Client: A phenylalanine on a loop of the target, a HAD hydrolase-like protein from Dermacoccus, meets both a loop and a helix of my minibinder.

The target is: MPIHRATGFKVALTTGFTRDVADMVLDGVGWRVGPLEDGGMVDALVTADEVAAGRPAPYMTFRAMERAGVVDVRRVVVAGDTGADLVAGTRSGAGLVAGVLSGSVSRETLEASPHTHVLPSVVEVLQEACPQ

The starting binder is: MPYRLIVATLKLSPEKLPPVDLSTPAGRVEHYKGSFLAFMKKYEDEFLAKNPDFIKDYNAIKNSTSIDEIKKLIRKFIKKNAKLVASKLPV

Backbone model:
Amino acid sequence: MPIHRATGFKVALTTGFTRDVADMVLDGVGWRVGPLEDGGMVDALVTADEVAAGRPAPYMTFRAMERAGVVDVRRVVVAGDTGADLVAGTRSGAGLVAGVLSGSVSRETLEASPHTHVLPSVVEVLQEACPQ
Amino acid sequence: MPYRLIVATLKLSPEKLPPVDLSTPAGRVEHYKGSFLAFMKKYEDEFLAKNPDFIKDYNAIKNSTSIDEIKKLIRKFIKKNAKLVASKLPV
């Protein structure tokens, strides 16, 4: 992820955790949220208690756009490992909606939800979104 | 069309939160620990395989009624299990 962010590409995380729990998890594993120049590993974090409804509603995607300063949802990639992630991404209008196989959900289950891609991991999603 | 933002879901997230009354201190306690307990339960087999104290840690959080104590227990658990917890984040 850091190589892609050096070119101005933004990374946001979404989670069903509350803000306090999500902050403890990221702090405990040494992940800082913030700009790359400040040592941040991701640019933004959006939690379910900060929006009117979590997945499969698209609201966390929209809040991530606001925090990243991205105004055109067609320039957004959504990556998730559940059907609810894919529905949220599709409802948002994101240009790339990828189910990733690195979670515990089967390919069959992911492919039953609306998507543009099913890929092995976020690494492949980034390769698809940011080809060199 | 060049993409500008990836929005990735933390794998750790529980699929649903328990219903609680956030207007009360007891409800805020249950809300706070409930999401983390659900996460611990989701990956229980993996935690047990690496950490013989998992059940003790789970019960300590479950039985606590102090938000300050719950925070300390959660931080301690994450630090003890940092590699496994980090392996569940998107990268």

Consultant: That is target F17. The binder also pairs a strand with two target strands, and lays helices 1 and 3 against the target helix around M24. All structures and outcomes here are computed, not measured, with each effect drawn from comparing predicted interfaces. Each variant is judged against the baseline, the best design so far.

Client: Is R4K bad news for binding?

Consultant: Neither good nor bad, by prediction. In this binder loop, lysine loses arginine's hydrogen bond to the target G8 backbone but keeps the backbone bonds to target K10 and R75, which may matter more. The baseline stays.

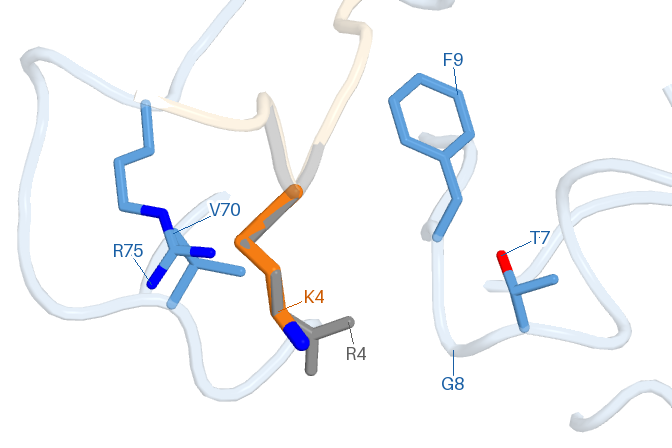
R4K, with the old side chain gray, the new one orange, and target residues including G8, V70 and R75 blue. Throughout, dashed lines are the polar contacts of just the one model drawn; the text goes by what most predictions agree on, which may be fewer bonds.

Client: If we make Y3R/P14I, do we lose affinity?

Consultant: No, predicted affinity is kept, and so is the baseline. Binder loop position 3 trades broad packing around target V77 and L96 for F9, while position 14 shifts from target F17 to G16. The contacts don't explain why losing so much packing is tolerated.

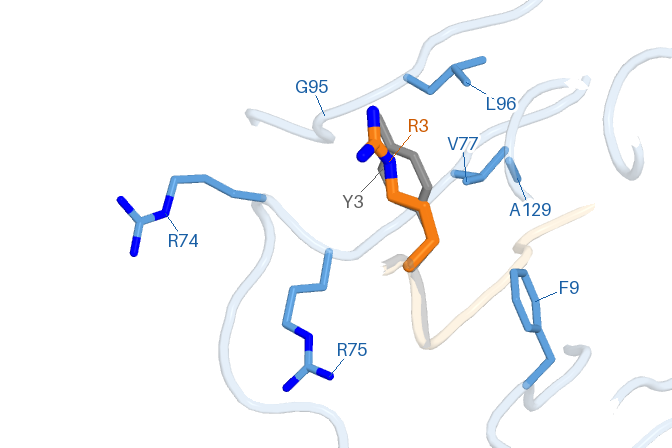
Y3R beside target F9, V77, G95 and L96.

Client: Can you tell me whether I6Y damages the interface?

Consultant: No, binding likely holds. The larger strand residue additionally reaches target M1, A79, V122 and V125, but binder T9 loses its backbone bond to target A79. These may cancel out, and the swap is not kept.

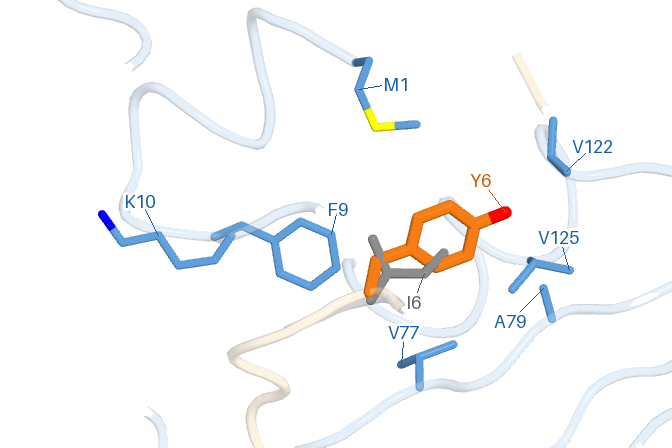
I6Y among target M1, F9, V77, V122 and V125.

Client: Would L5I hurt how the binder sticks?

Consultant: No real effect is expected, so leucine stays. Isoleucine gives up target V11, M65 and A68, but its strand pairing and packing against target K10, V70 and V76 apparently suffice.

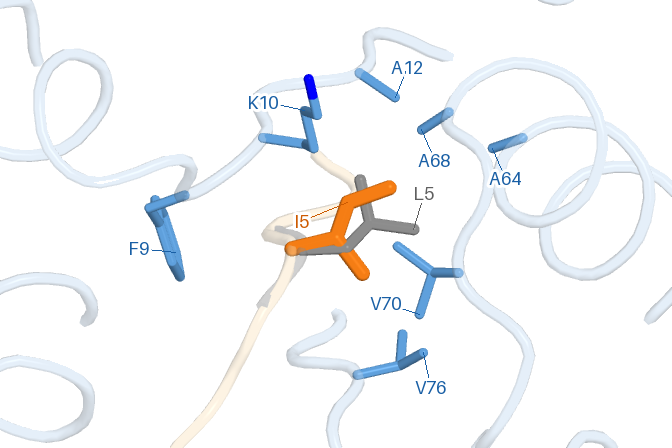
L5I near target K10, A68, V70 and V76.

Client: Is Y32W/F36N/I78F bad news?

Consultant: Yes, predicted binding weakens, and the variant is dropped. On the binder helices, position 32 moves from target D20 to V21 and M24, position 36 lets go of target V21, and position 78 leaves target M24 and only grazes V25 and G28. Poorer hydrophobic packing is a plausible cause, though no swap is isolated.

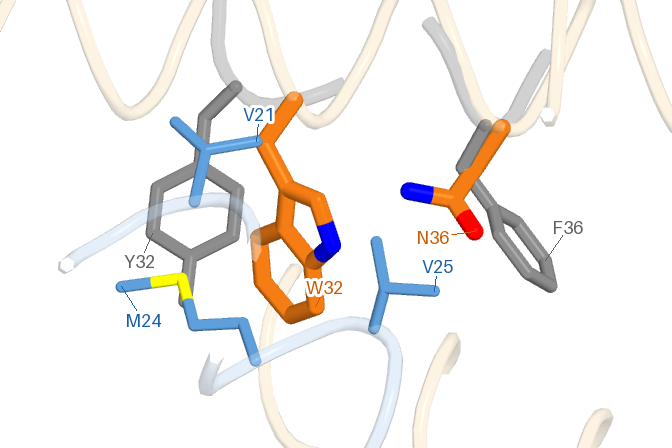
Y32W and F36N near target V21, M24 and V25, with the old binder laid onto the new pose.

Client: Do we lose affinity with L10P/S13D?

Consultant: No, we see a large predicted gain, and this becomes the baseline. In the loop after the binder strand, aspartate keeps serine's hydrogen bonds to target T15 and G16 and adds a salt bridge to target R55. Proline gives up leucine's packing on target L13 and T15 and its backbone bond to T14, but may stiffen the loop. Binder K42 also gains a salt bridge to target D81. The charge pairs probably help, but neither swap can be credited alone.

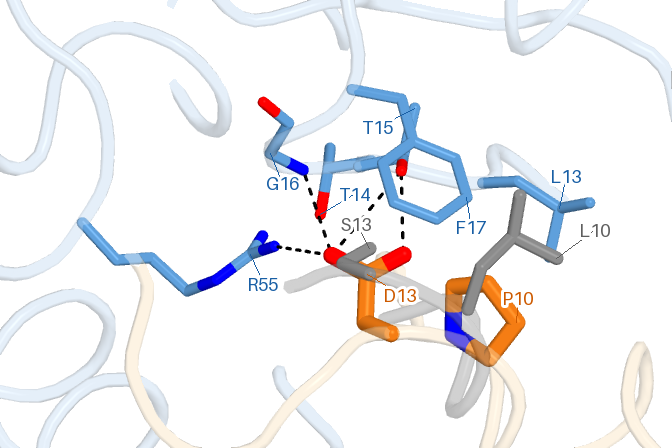
L10P/S13D beside target T14, T15, G16 and R55.

Client: Does K42F damage the interface?

Consultant: Yes, modelled binding suffers badly, so lysine stays. This helix 1 position loses its salt bridge to target D81, and the ring only brushes target S104. That polar patch seems to want a positive partner.

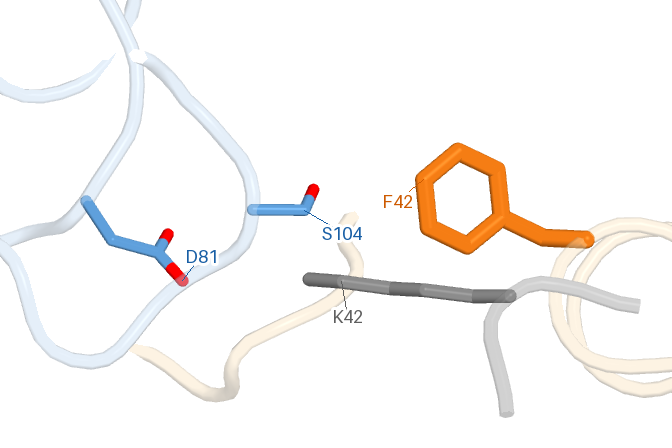
K42F near target D81 and S104.

Client: Would K16P hurt binding?

Consultant: No, it's actually predicted to help, and it joins the baseline. Lysine has no lasting target contact from this loop, whereas proline rests against target R55 and A84. Its compact ring plausibly steadies the loop while adding packing.

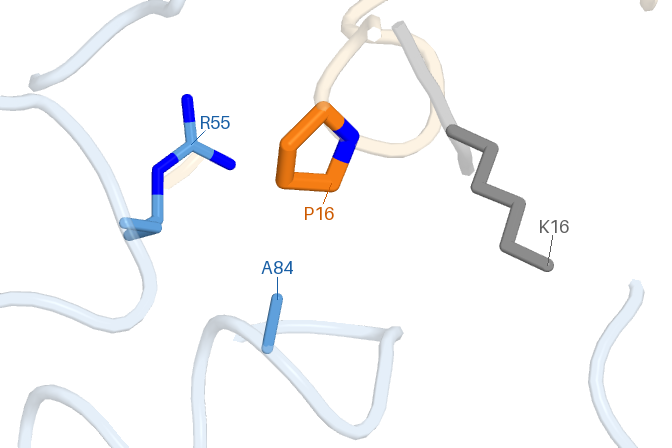
K16P beside target R55 and A84.

Client: Is S35M/F36A/I78T bad news for binding?

Consultant: Yes, the prediction is worse, so the baseline stands. Binder M35 extends beyond target F17 to T18 and V21, but binder A36 loses target V21 and V25, and binder T78 loses target M24. Methionine's reach apparently cannot make up for shrinking two hydrophobic side chains.

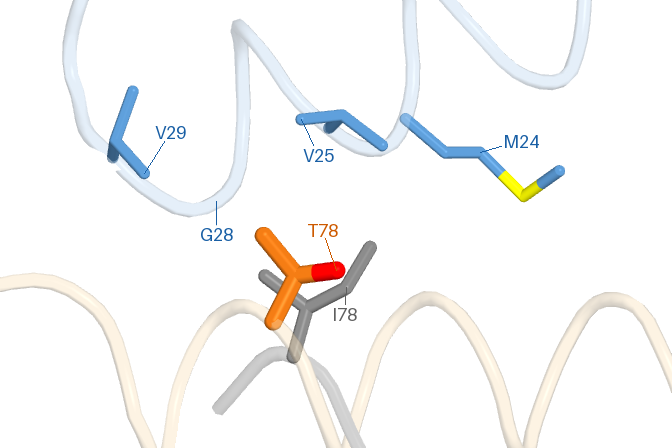
I78T near target M24, V25 and G28.

Client: If we make V7F/D13H/V85I, does affinity fall?

Consultant: Yes, predicted affinity falls sharply, and the variant is dropped. Histidine still touches target R55 but loses the salt bridge and the hydrogen bonds to target T15 and G16. Binder F7 adds target A12, M60 and V78, yet might crowd the strand, while binder I85 keeps target V29. The lost polar network is a reasonable suspect, though not an isolated one.

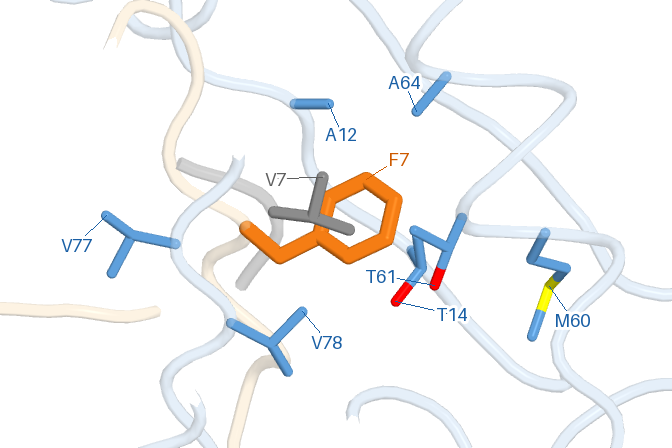
V7F among target A12, T14, M60, T61 and V78.

Client: Can you tell me whether L5M damages the interface?

Consultant: No, binding is expected to hold, and the baseline is unchanged. Methionine exchanges target V11 for A64 and retains the rest. With L5I, this suggests a pocket that accepts various medium-sized hydrophobic side chains.

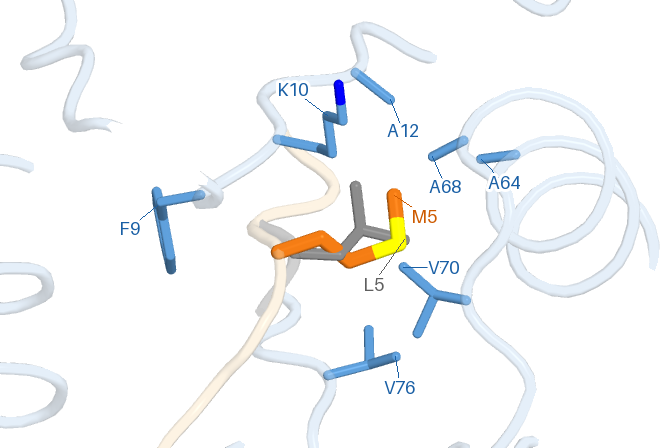
L5M near target K10, A64, A68 and V76.

Client: Would Y3E/V7I hurt how it sticks?

Consultant: Yes, it's predicted to hurt greatly, so neither swap is kept. Glutamate leaves tyrosine's patch around target V77 and L96 for a salt bridge with target K10, and isoleucine adds target V76. Binder R4 and T9 lose backbone bonds to target R75 and A79, respectively. Since the Y3R variant tolerates leaving that patch, I would suspect the negative charge or the extra bulk at position 7 of disturbing the strand.

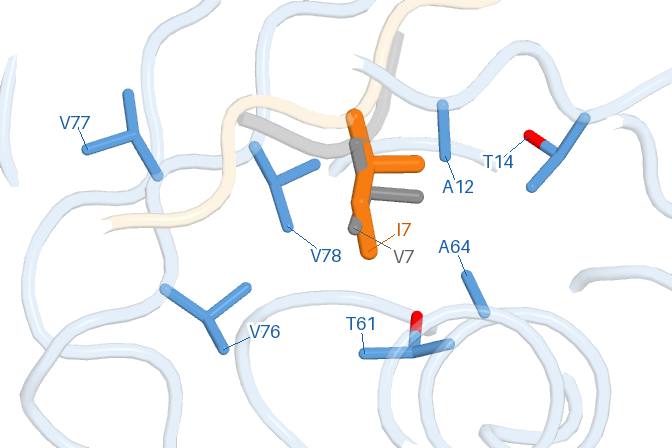
V7I among target T14, T61, A64 and V76.

Client: Is I74M bad news?

Consultant: No, it's predicted to be neutral, so isoleucine stays. On helix 3, methionine keeps target M24 and adds V21, while binder L89 loses target V29. Either side chain seems to cover this nonpolar surface adequately.

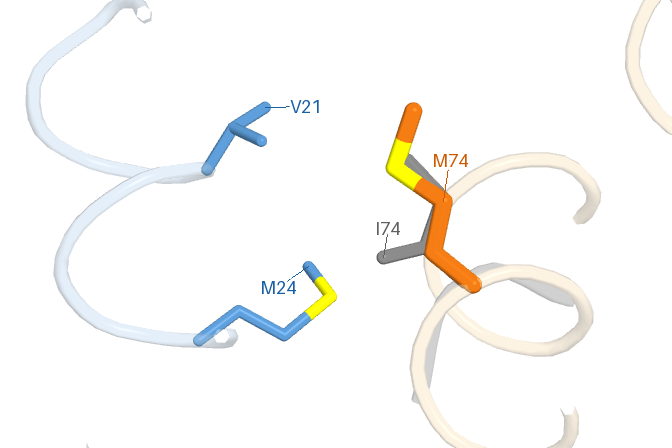
I74M beside target V21 and M24.

Client: With R4K/S35P/A86E, do we lose affinity?

Consultant: No, predicted affinity rises, making this the baseline. On helix 3, glutamate keeps alanine's contact with target V29 and adds packing and a hydrogen bond to target W31, whose ring NH suits a carboxylate. Binder P35 touches target F17 as serine does, and binder K4 keeps its backbone bonds without holding a like charge close to target R75. R4K alone is neutral in the starting design, which points toward the other swaps without separating them.

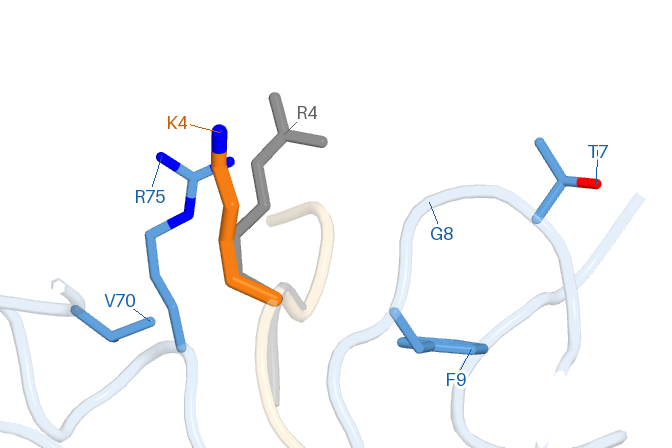
R4K near target G8, V70 and R75.

Client: Does M1D damage the interface?

Consultant: No, binding likely holds, and the swap is not kept. The binder's first residue goes from skimming target R74 to packing against target R75 with a backbone hydrogen bond. A chain end may be too mobile to profit.

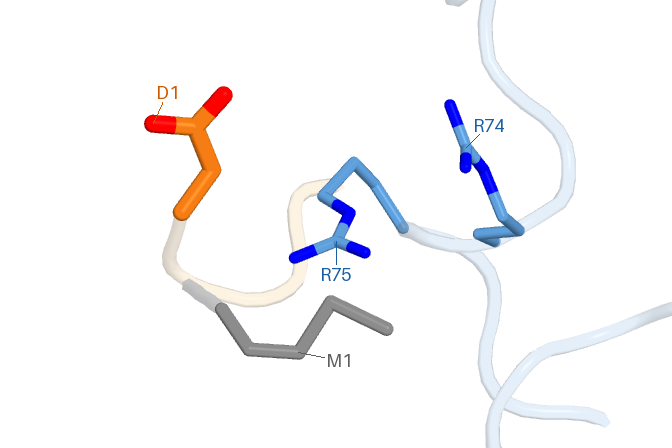
M1D beside target R74 and R75.

Client: Would F36I/F39L hurt binding?

Consultant: Yes, it's predicted to hurt, so both rings stay. Binder F36 spans target F17, V21 and V25, whereas isoleucine hardly reaches F17. Binder L39 retains target F17, but binder K42 and I78 lose target D81 and M24, respectively. Smaller side chains may seat the helices less well.

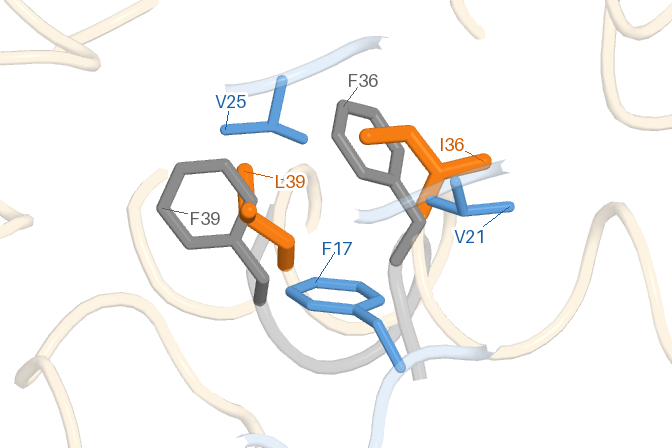
F36I/F39L near target F17, V21 and V25.

Client: Which design ranks best overall?

Consultant: The one carrying R4K/L10P/S13D/K16P/S35P/A86E. It is predicted to bind far better than the start, with a confidently modelled interface.

Its sequence is: MPYKLIVATPKLDPEPLPPVDLSTPAGRVEHYKGPFLAFMKKYEDEFLAKNPDFIKDYNAIKNSTSIDEIKKLIRKFIKKNAKLVESKLPV

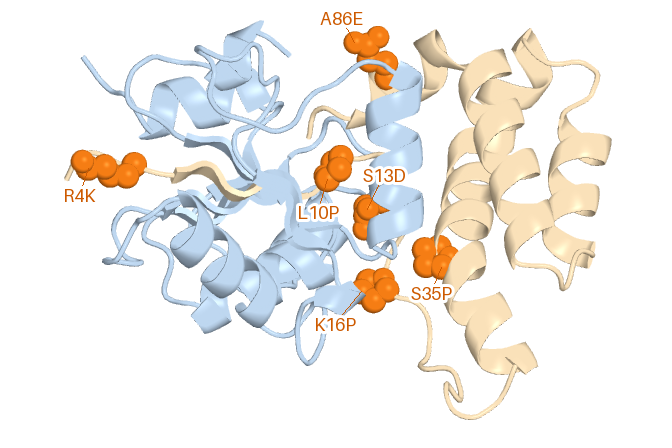
The final complex, with the target pale blue, the binder pale orange, and side chains that differ from the start as orange spheres.

Client: What does this target want from a binder?

Consultant: The predictions favor backbone pairing along binder positions 4 to 9, with latitude among hydrophobic side chains at 5 and room for tyrosine at 6. Valine is the safer choice at 7, although larger residues appear there only alongside other swaps.

In the following loop, they favor aspartate at 13 for target T15, G16 and R55, together with proline at 10, plus proline at 16 against target R55 and A84. On the helices, they favor lysine at 42 for target D81, phenylalanines at 36 and 39 around target F17, and isoleucine at 78 over target M24 and V25. Glutamate at 86, facing target W31, belongs to a favorable combination.

Avoid breaking the salt bridges to target R55 and D81, shrinking binder F36, or combining an acid at 3 with more bulk at 7. The evidence is cleanest for binder K42 and P16, where single swaps isolate the effect.